The target is a restriction endonuclease with this sequence: MKIVAQYDFNGGKNAVFSKYGAELAQIEAVINSIDSTLYKTKESTEKTMMGKMLFAPMEINKAFKAEFAKIGWKNHKVNCDYVHGEYLPEYKAARATRGQPFRDMDFVKPGTKLGIEVQFGKYAFMVYNVCAKMTIFSNMGLIDTGIEIVPVKNFADEMSTGVSYFEQFAWDLHHRGTANIDIPVLILGIDA

The starting design is a 63-residue helical minibinder: QDAQDQEVADLIFELAAKGADPDLIDAIFIRVLGGGVSEAEFGVTPEEFNELIEMLRELLRRQ

The site centres on a largely hydrophobic helical stretch of the target, including Y123, F125, V127, Y128 and I136, bordered by the charged K122, R103 and R176. Binder helix 1 lies against target Y123 and V127, helix 2 runs past target I136, Y128 and R103, and helix 3 covers target F125. All structures and effects here are predicted; none is measured.

## Mutant 1: D26V

As a variant of the starting design, our first baseline, D26V is predicted to be a weaker binder. In helix 2, binder D26 forms a salt bridge with target R103 and a hydrogen bond with target Y128. Valine still rests against both and reaches target A132, but can make neither polar interaction. Packing apparently cannot replace them, and the edit is dropped.

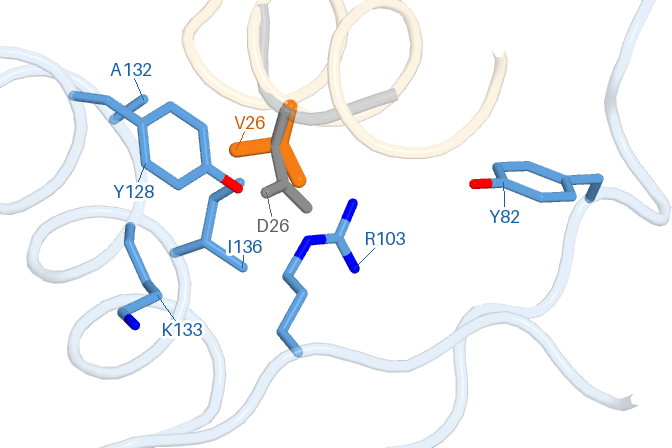
D26V, with the old side chain gray, the new one orange, and target residues including R103, Y128 and A132 blue. Dashes in these pictures mark polar contacts in a single prediction; the text follows the consensus of the predictions, so the two can differ.

## Mutant 2: A27T/I30L/E41S

If we introduce A27T/I30L/E41S, we can expect roughly steady binding. Binder T27 loses alanine's contact with target Y82, L30 only grazes the region around target R103, and S41 stays on target F125 but gives up a hydrogen bond to target Q119. These lost contacts seem to matter little, although the edits could offset one another. The baseline stays.

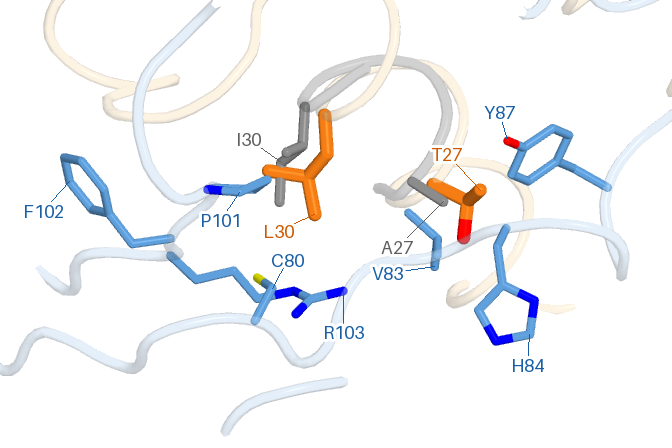
I30L and A27T near target C80, P101, F102 and R103.

## Mutant 3: I30H

Relative to the baseline, I30H is predicted to benefit binding. The binder's isoleucine lies against target P101 and R103. Histidine instead nestles among target C80, Y82, P101 and F102, and hydrogen-bonds to the F102 backbone. A flat ring with polar nitrogens plausibly suits this mix of side chains and exposed backbone. Binder G35 also gains a backbone hydrogen bond to target F102. I30H joins the baseline.

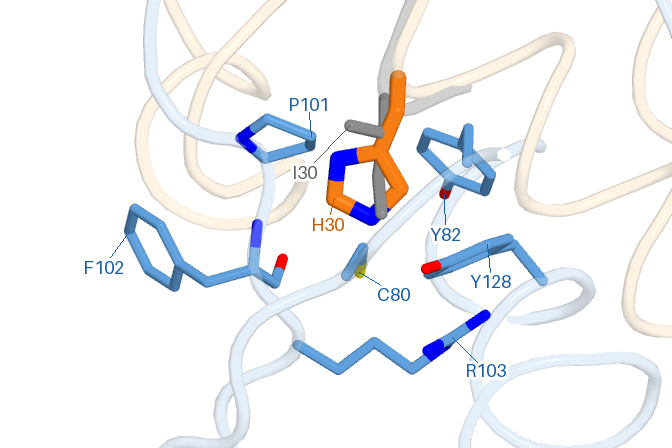
I30H among target C80, Y82, P101 and F102.

## Mutant 4: F13N/D26M/R31L

The modelled interface for F13N/D26M/R31L is far worse than the baseline's. Binder F13 fills a pocket lined by target Y123, V127, F169, D172, L173 and R176, whereas the small, polar asparagine reaches only R176. Binder M26 gives up the salt bridge to target R103, while L31 adds packing on target Y87 and R95. The emptied pocket and lost charge are both plausible causes, and none of these edits is kept.

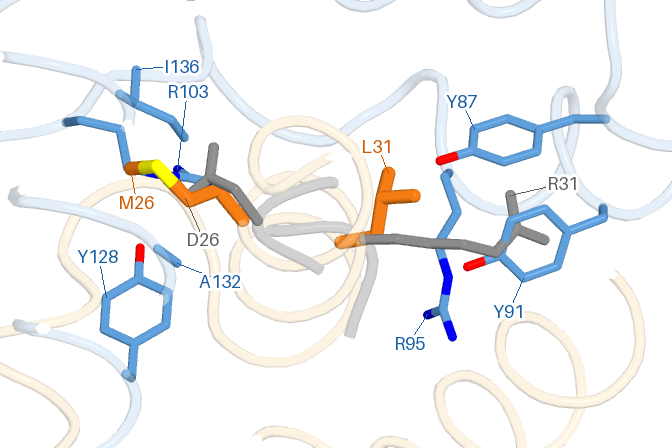
D26M and R31L with target Y87, Y91, R95, R103 and Y128.

## Mutant 5: D10Y/K18N/P22W

D10Y/K18N/P22W makes a much weaker predicted binder than the baseline. Binder Y10 trades the salt bridge with target R176 for hydrogen bonds to target Q168 and D172, and position 18 has little contact to lose. Binder W22 reaches target C131 and N180, but nearby binder A17, D23 and I25 lose contacts, suggesting that its bulk disturbs the fit. The set is discarded.

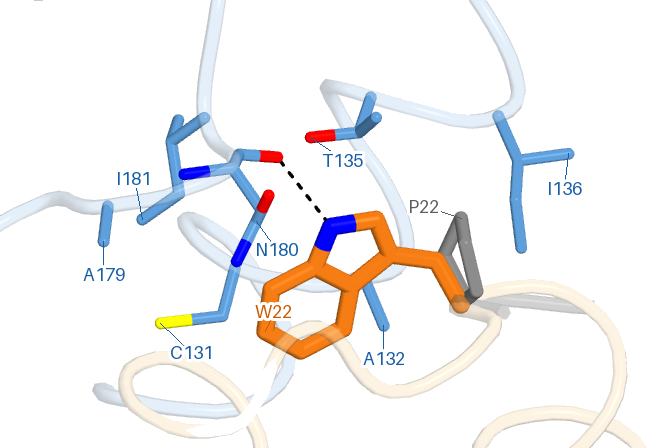
P22W beside target C131, A132, T135 and N180.

## Mutant 6: D5N/E14V/E39L

With D5N/E14V/E39L, we expect much looser binding. The mutant cannot be placed reliably, so only the old contacts offer clues. Binder D5 hydrogen-bonds to the backbone of target Y123 and A124 at the start of a helix, where negative charge is generally favorable. Neutralizing it may be costly, but that edit is not isolated. Binder E14 only brushes target R176, and E39 sits near the like-charged target D104, so their contacts do not explain the loss. The baseline stands.

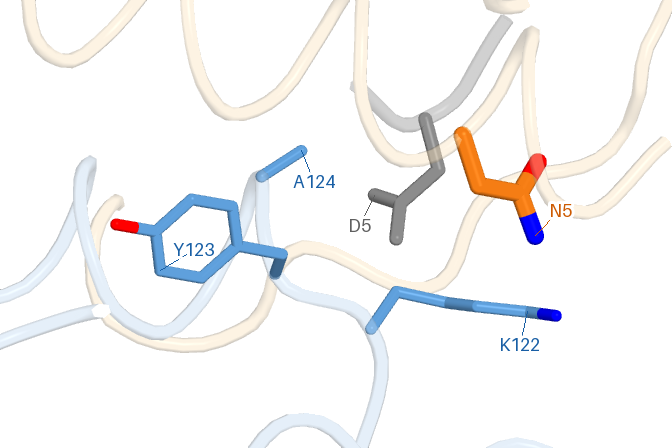
D5N, laid onto the baseline's pose, near target K122, Y123 and A124.

## Mutant 7: D10Q/A16Q/D23S

D10Q/A16Q/D23S is computed to be detrimental to binding. Binder Q16 gains contacts along target G177, T178, N180 and I181. However, binder Q10 loses the salt bridge to target R176, and S23 loses the one to target R103. The lost charge pairing may outweigh the added contact, and we keep the baseline.

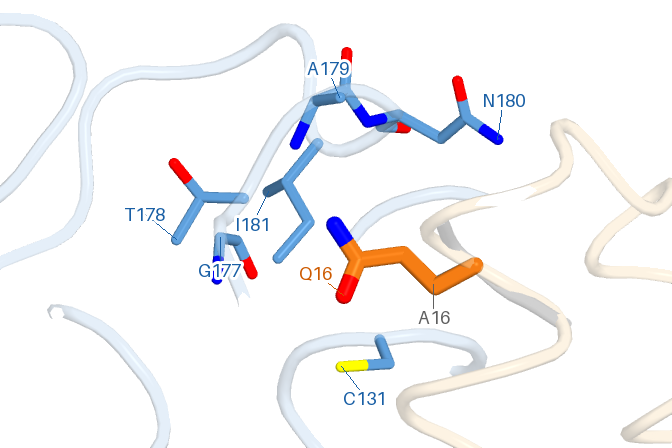
A16Q alongside target G177, T178, N180 and I181.

## Mutant 8: Q6F/A9V/F13L

For Q6F/A9V/F13L, the predicted interface is far poorer than the baseline's, with no dependable bound arrangement. In the baseline, binder Q6 hydrogen-bonds to target Q168, A9 sits against target Y123, and F13 occupies its pocket. Enlarging the first two could crowd target Y123, while leucine may underfill the pocket. These possibilities cannot be separated, and the edits are dropped.

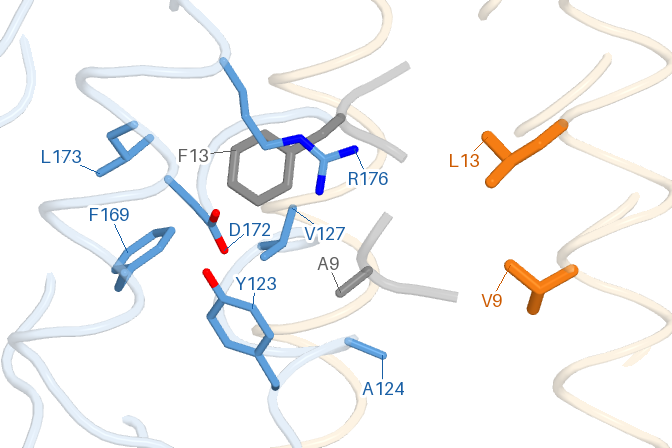
F13L and A9V, laid onto the baseline's pose, with target Y123, V127, F169 and L173.

## Mutant 9: D26E

As a variant of the baseline, D26E is predicted to bind far more weakly. Binder D26 now hydrogen-bonds to target Y82 as well as Y128, while pairing with target R103. Glutamate keeps the charge and adds just a methylene, yet the mutant has no trustworthy placement. This position seems to need aspartate's exact reach, so D26 stays.

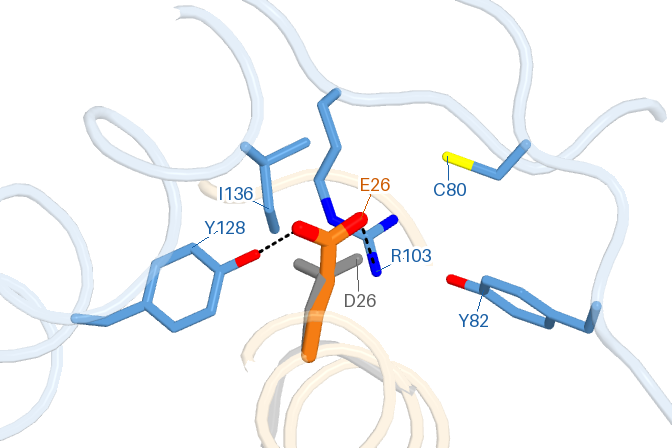
D26E with target Y82, R103, Y128 and I136.

## Mutant 10: E41Q

If we introduce E41Q, modelled binding holds about steady. In binder helix 3, glutamine stays against target F125 and adds hydrogen bonds to target Q119 and the K122 backbone. Its neighbour, binder F42, loses contact with target P57 and G121, so gains and losses may cancel. The edit is not adopted here.

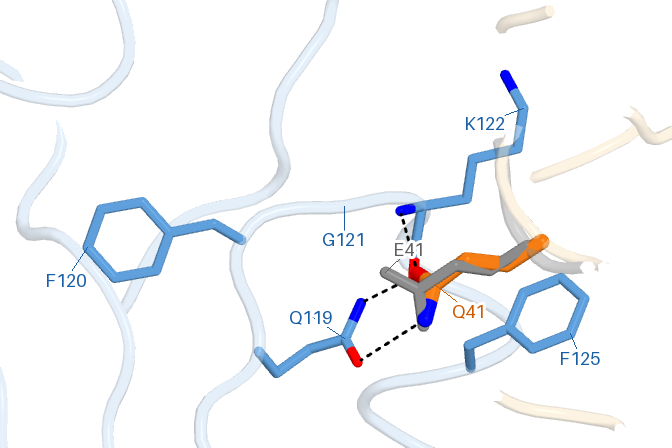
E41Q near target Q119, K122 and F125.

## Mutant 11: Q6F/I12W/P22Y

Q6F/I12W/P22Y is predicted to be severely detrimental to binding, leaving the binder's placement uncertain. In the baseline, binder Q6 bonds to target Q168, I12 fits against target V127, Y128 and C131, and P22 meets target T135 and I136. Large aromatic rings may not fit these occupied spaces, though no single edit can be blamed. None is kept.

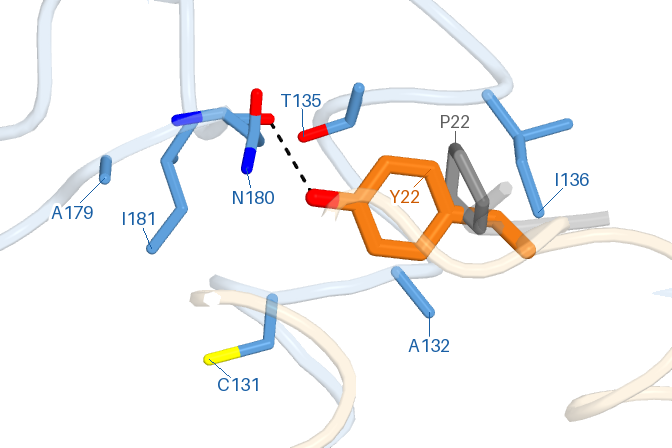
P22Y near target T135, I136 and N180.

## Mutant 12: D26E/G35N/E41Q

The computed interface for D26E/G35N/E41Q is much worse than the baseline's. Binder E26 retains the bonds to target R103 and Y128 but loses the one to target Y82. The binder shifts, and its D23, I25 and A27 lose packing. Binder N35 only skims target G99 through F102, and Q41 remains on target F125. Given its effect alone, D26E is the likeliest cause. The baseline is unchanged.

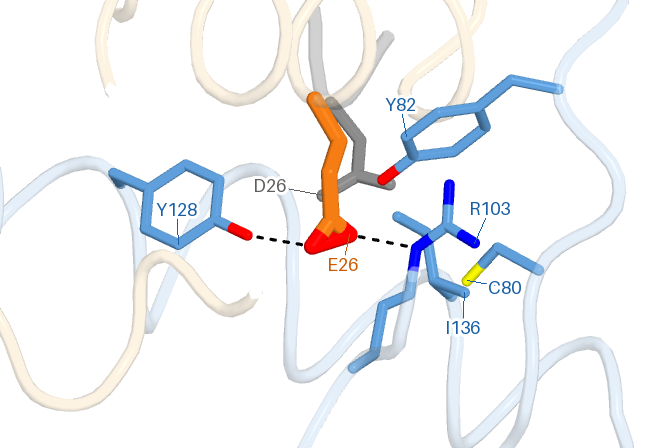
D26E amid target Y82, R103 and Y128.

## Mutant 13: E14R/D23E/G35N

E14R/D23E/G35N yields a stronger predicted binder than the baseline. Binder R14, like the glutamate before it, hardly meets target R176, and E23 preserves the salt bridge to target R103. The clearest change is in the binder loop: N35 keeps glycine's backbone bond to target F102, packs along target G99 through F102, and hydrogen-bonds to the backbone of target R98 and G99. An amide suits exposed backbone and may explain the gain, although the other edits could contribute. All three enter the baseline.

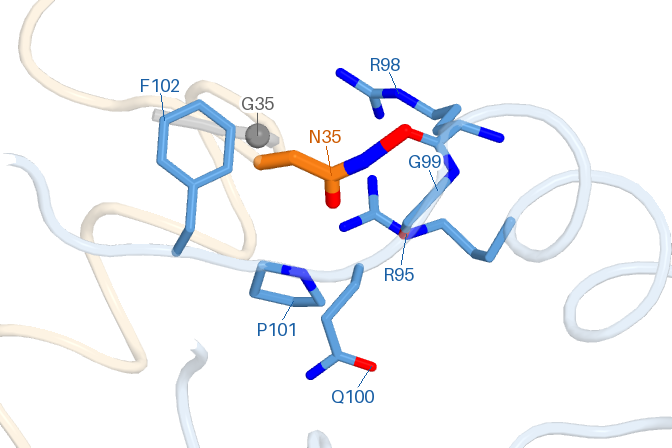
G35N beside target R98, G99, Q100, P101 and F102.

## Mutant 14: A9G/P22T/F29L

On introducing A9G/P22T/F29L, we expect far looser binding. Binder G9 lacks the methyl group that rests on target Y123, and glycine also tends to destabilize helices. Binder L29 keeps target Y128 but loses F125, while T22 retains proline's contacts and adds target A132. Thinner packing on the target's aromatic rings is a reasonable explanation, and the set is rejected.

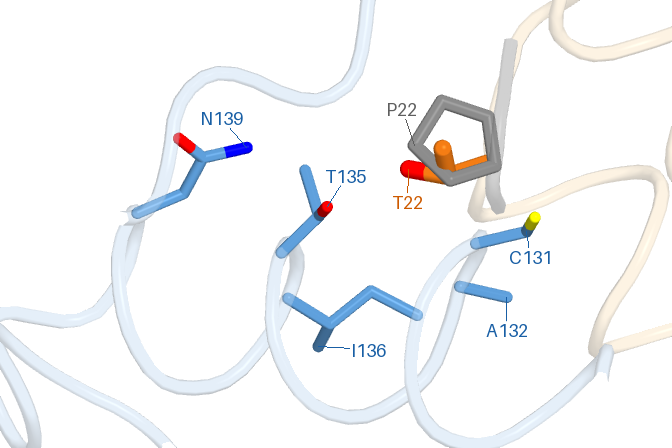
P22T with target A132, T135 and I136.

## Mutant 15: A16V/E41Q/V44A

Relative to the baseline, A16V/E41Q/V44A is predicted to help binding. Binder V16 adds hydrophobic contact with target C131 and I181 while keeping its backbone bond to target N180. Binder Q41 gains contact with target G121 and a backbone bond to target K122, and A44 still touches target F125. Elsewhere, binder D2 gains a salt bridge to target K122. E41Q alone is about neutral on the earlier baseline, so the valine is an appealing but unproven explanation. All three edits are carried forward.

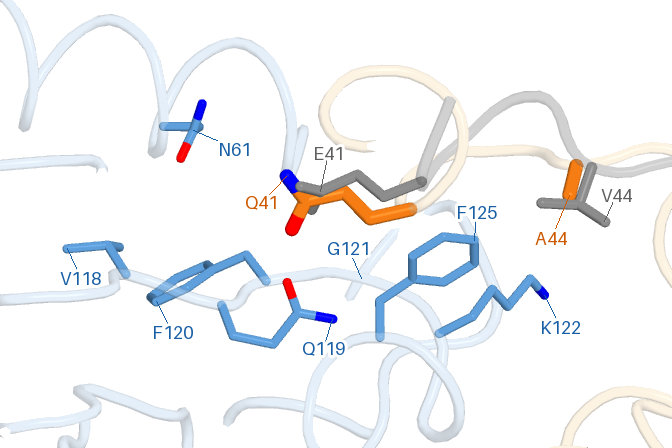
E41Q and V44A near target G121, K122 and F125.

## What this target wants

The best design carries E14R/A16V/D23E/I30H/G35N/E41Q/V44A and is predicted to bind far better than the start, with a confidently modelled interface.

Its sequence is: QDAQDQEVADLIFRLVAKGADPELIDAIFHRVLGNGVSEAQFGATPEEFNELIEMLRELLRRQ

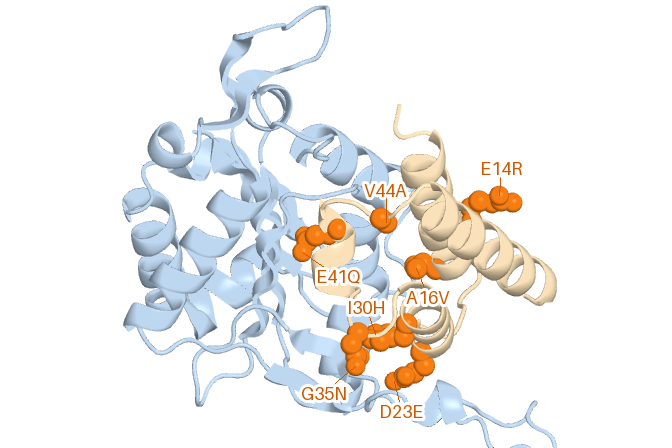
The whole final complex, with the target pale blue, the binder pale orange, and side chains that differ from the start as orange spheres.

The predictions favor a closely fitted hydrophobic centre, with binder A9, I12 and F29 against the target's aromatic helix and F13 in the pocket by target F169. Around it, they favor aspartate at binder position 26 and histidine at 30, the choices best supported by single edits. Evidence from combined edits points to acidic side chains at binder positions 5, 10 and 23, a compact hydrophobe at 16, and asparagine at 35. Binder position 41 is tolerant.

The predictions argue against replacing binder D26, even with glutamate. Less directly, they discourage shrinking binder A9, F13 or F29, neutralizing the acids that face target R103 and R176, and putting bulky aromatics at binder positions 6, 12 or 22.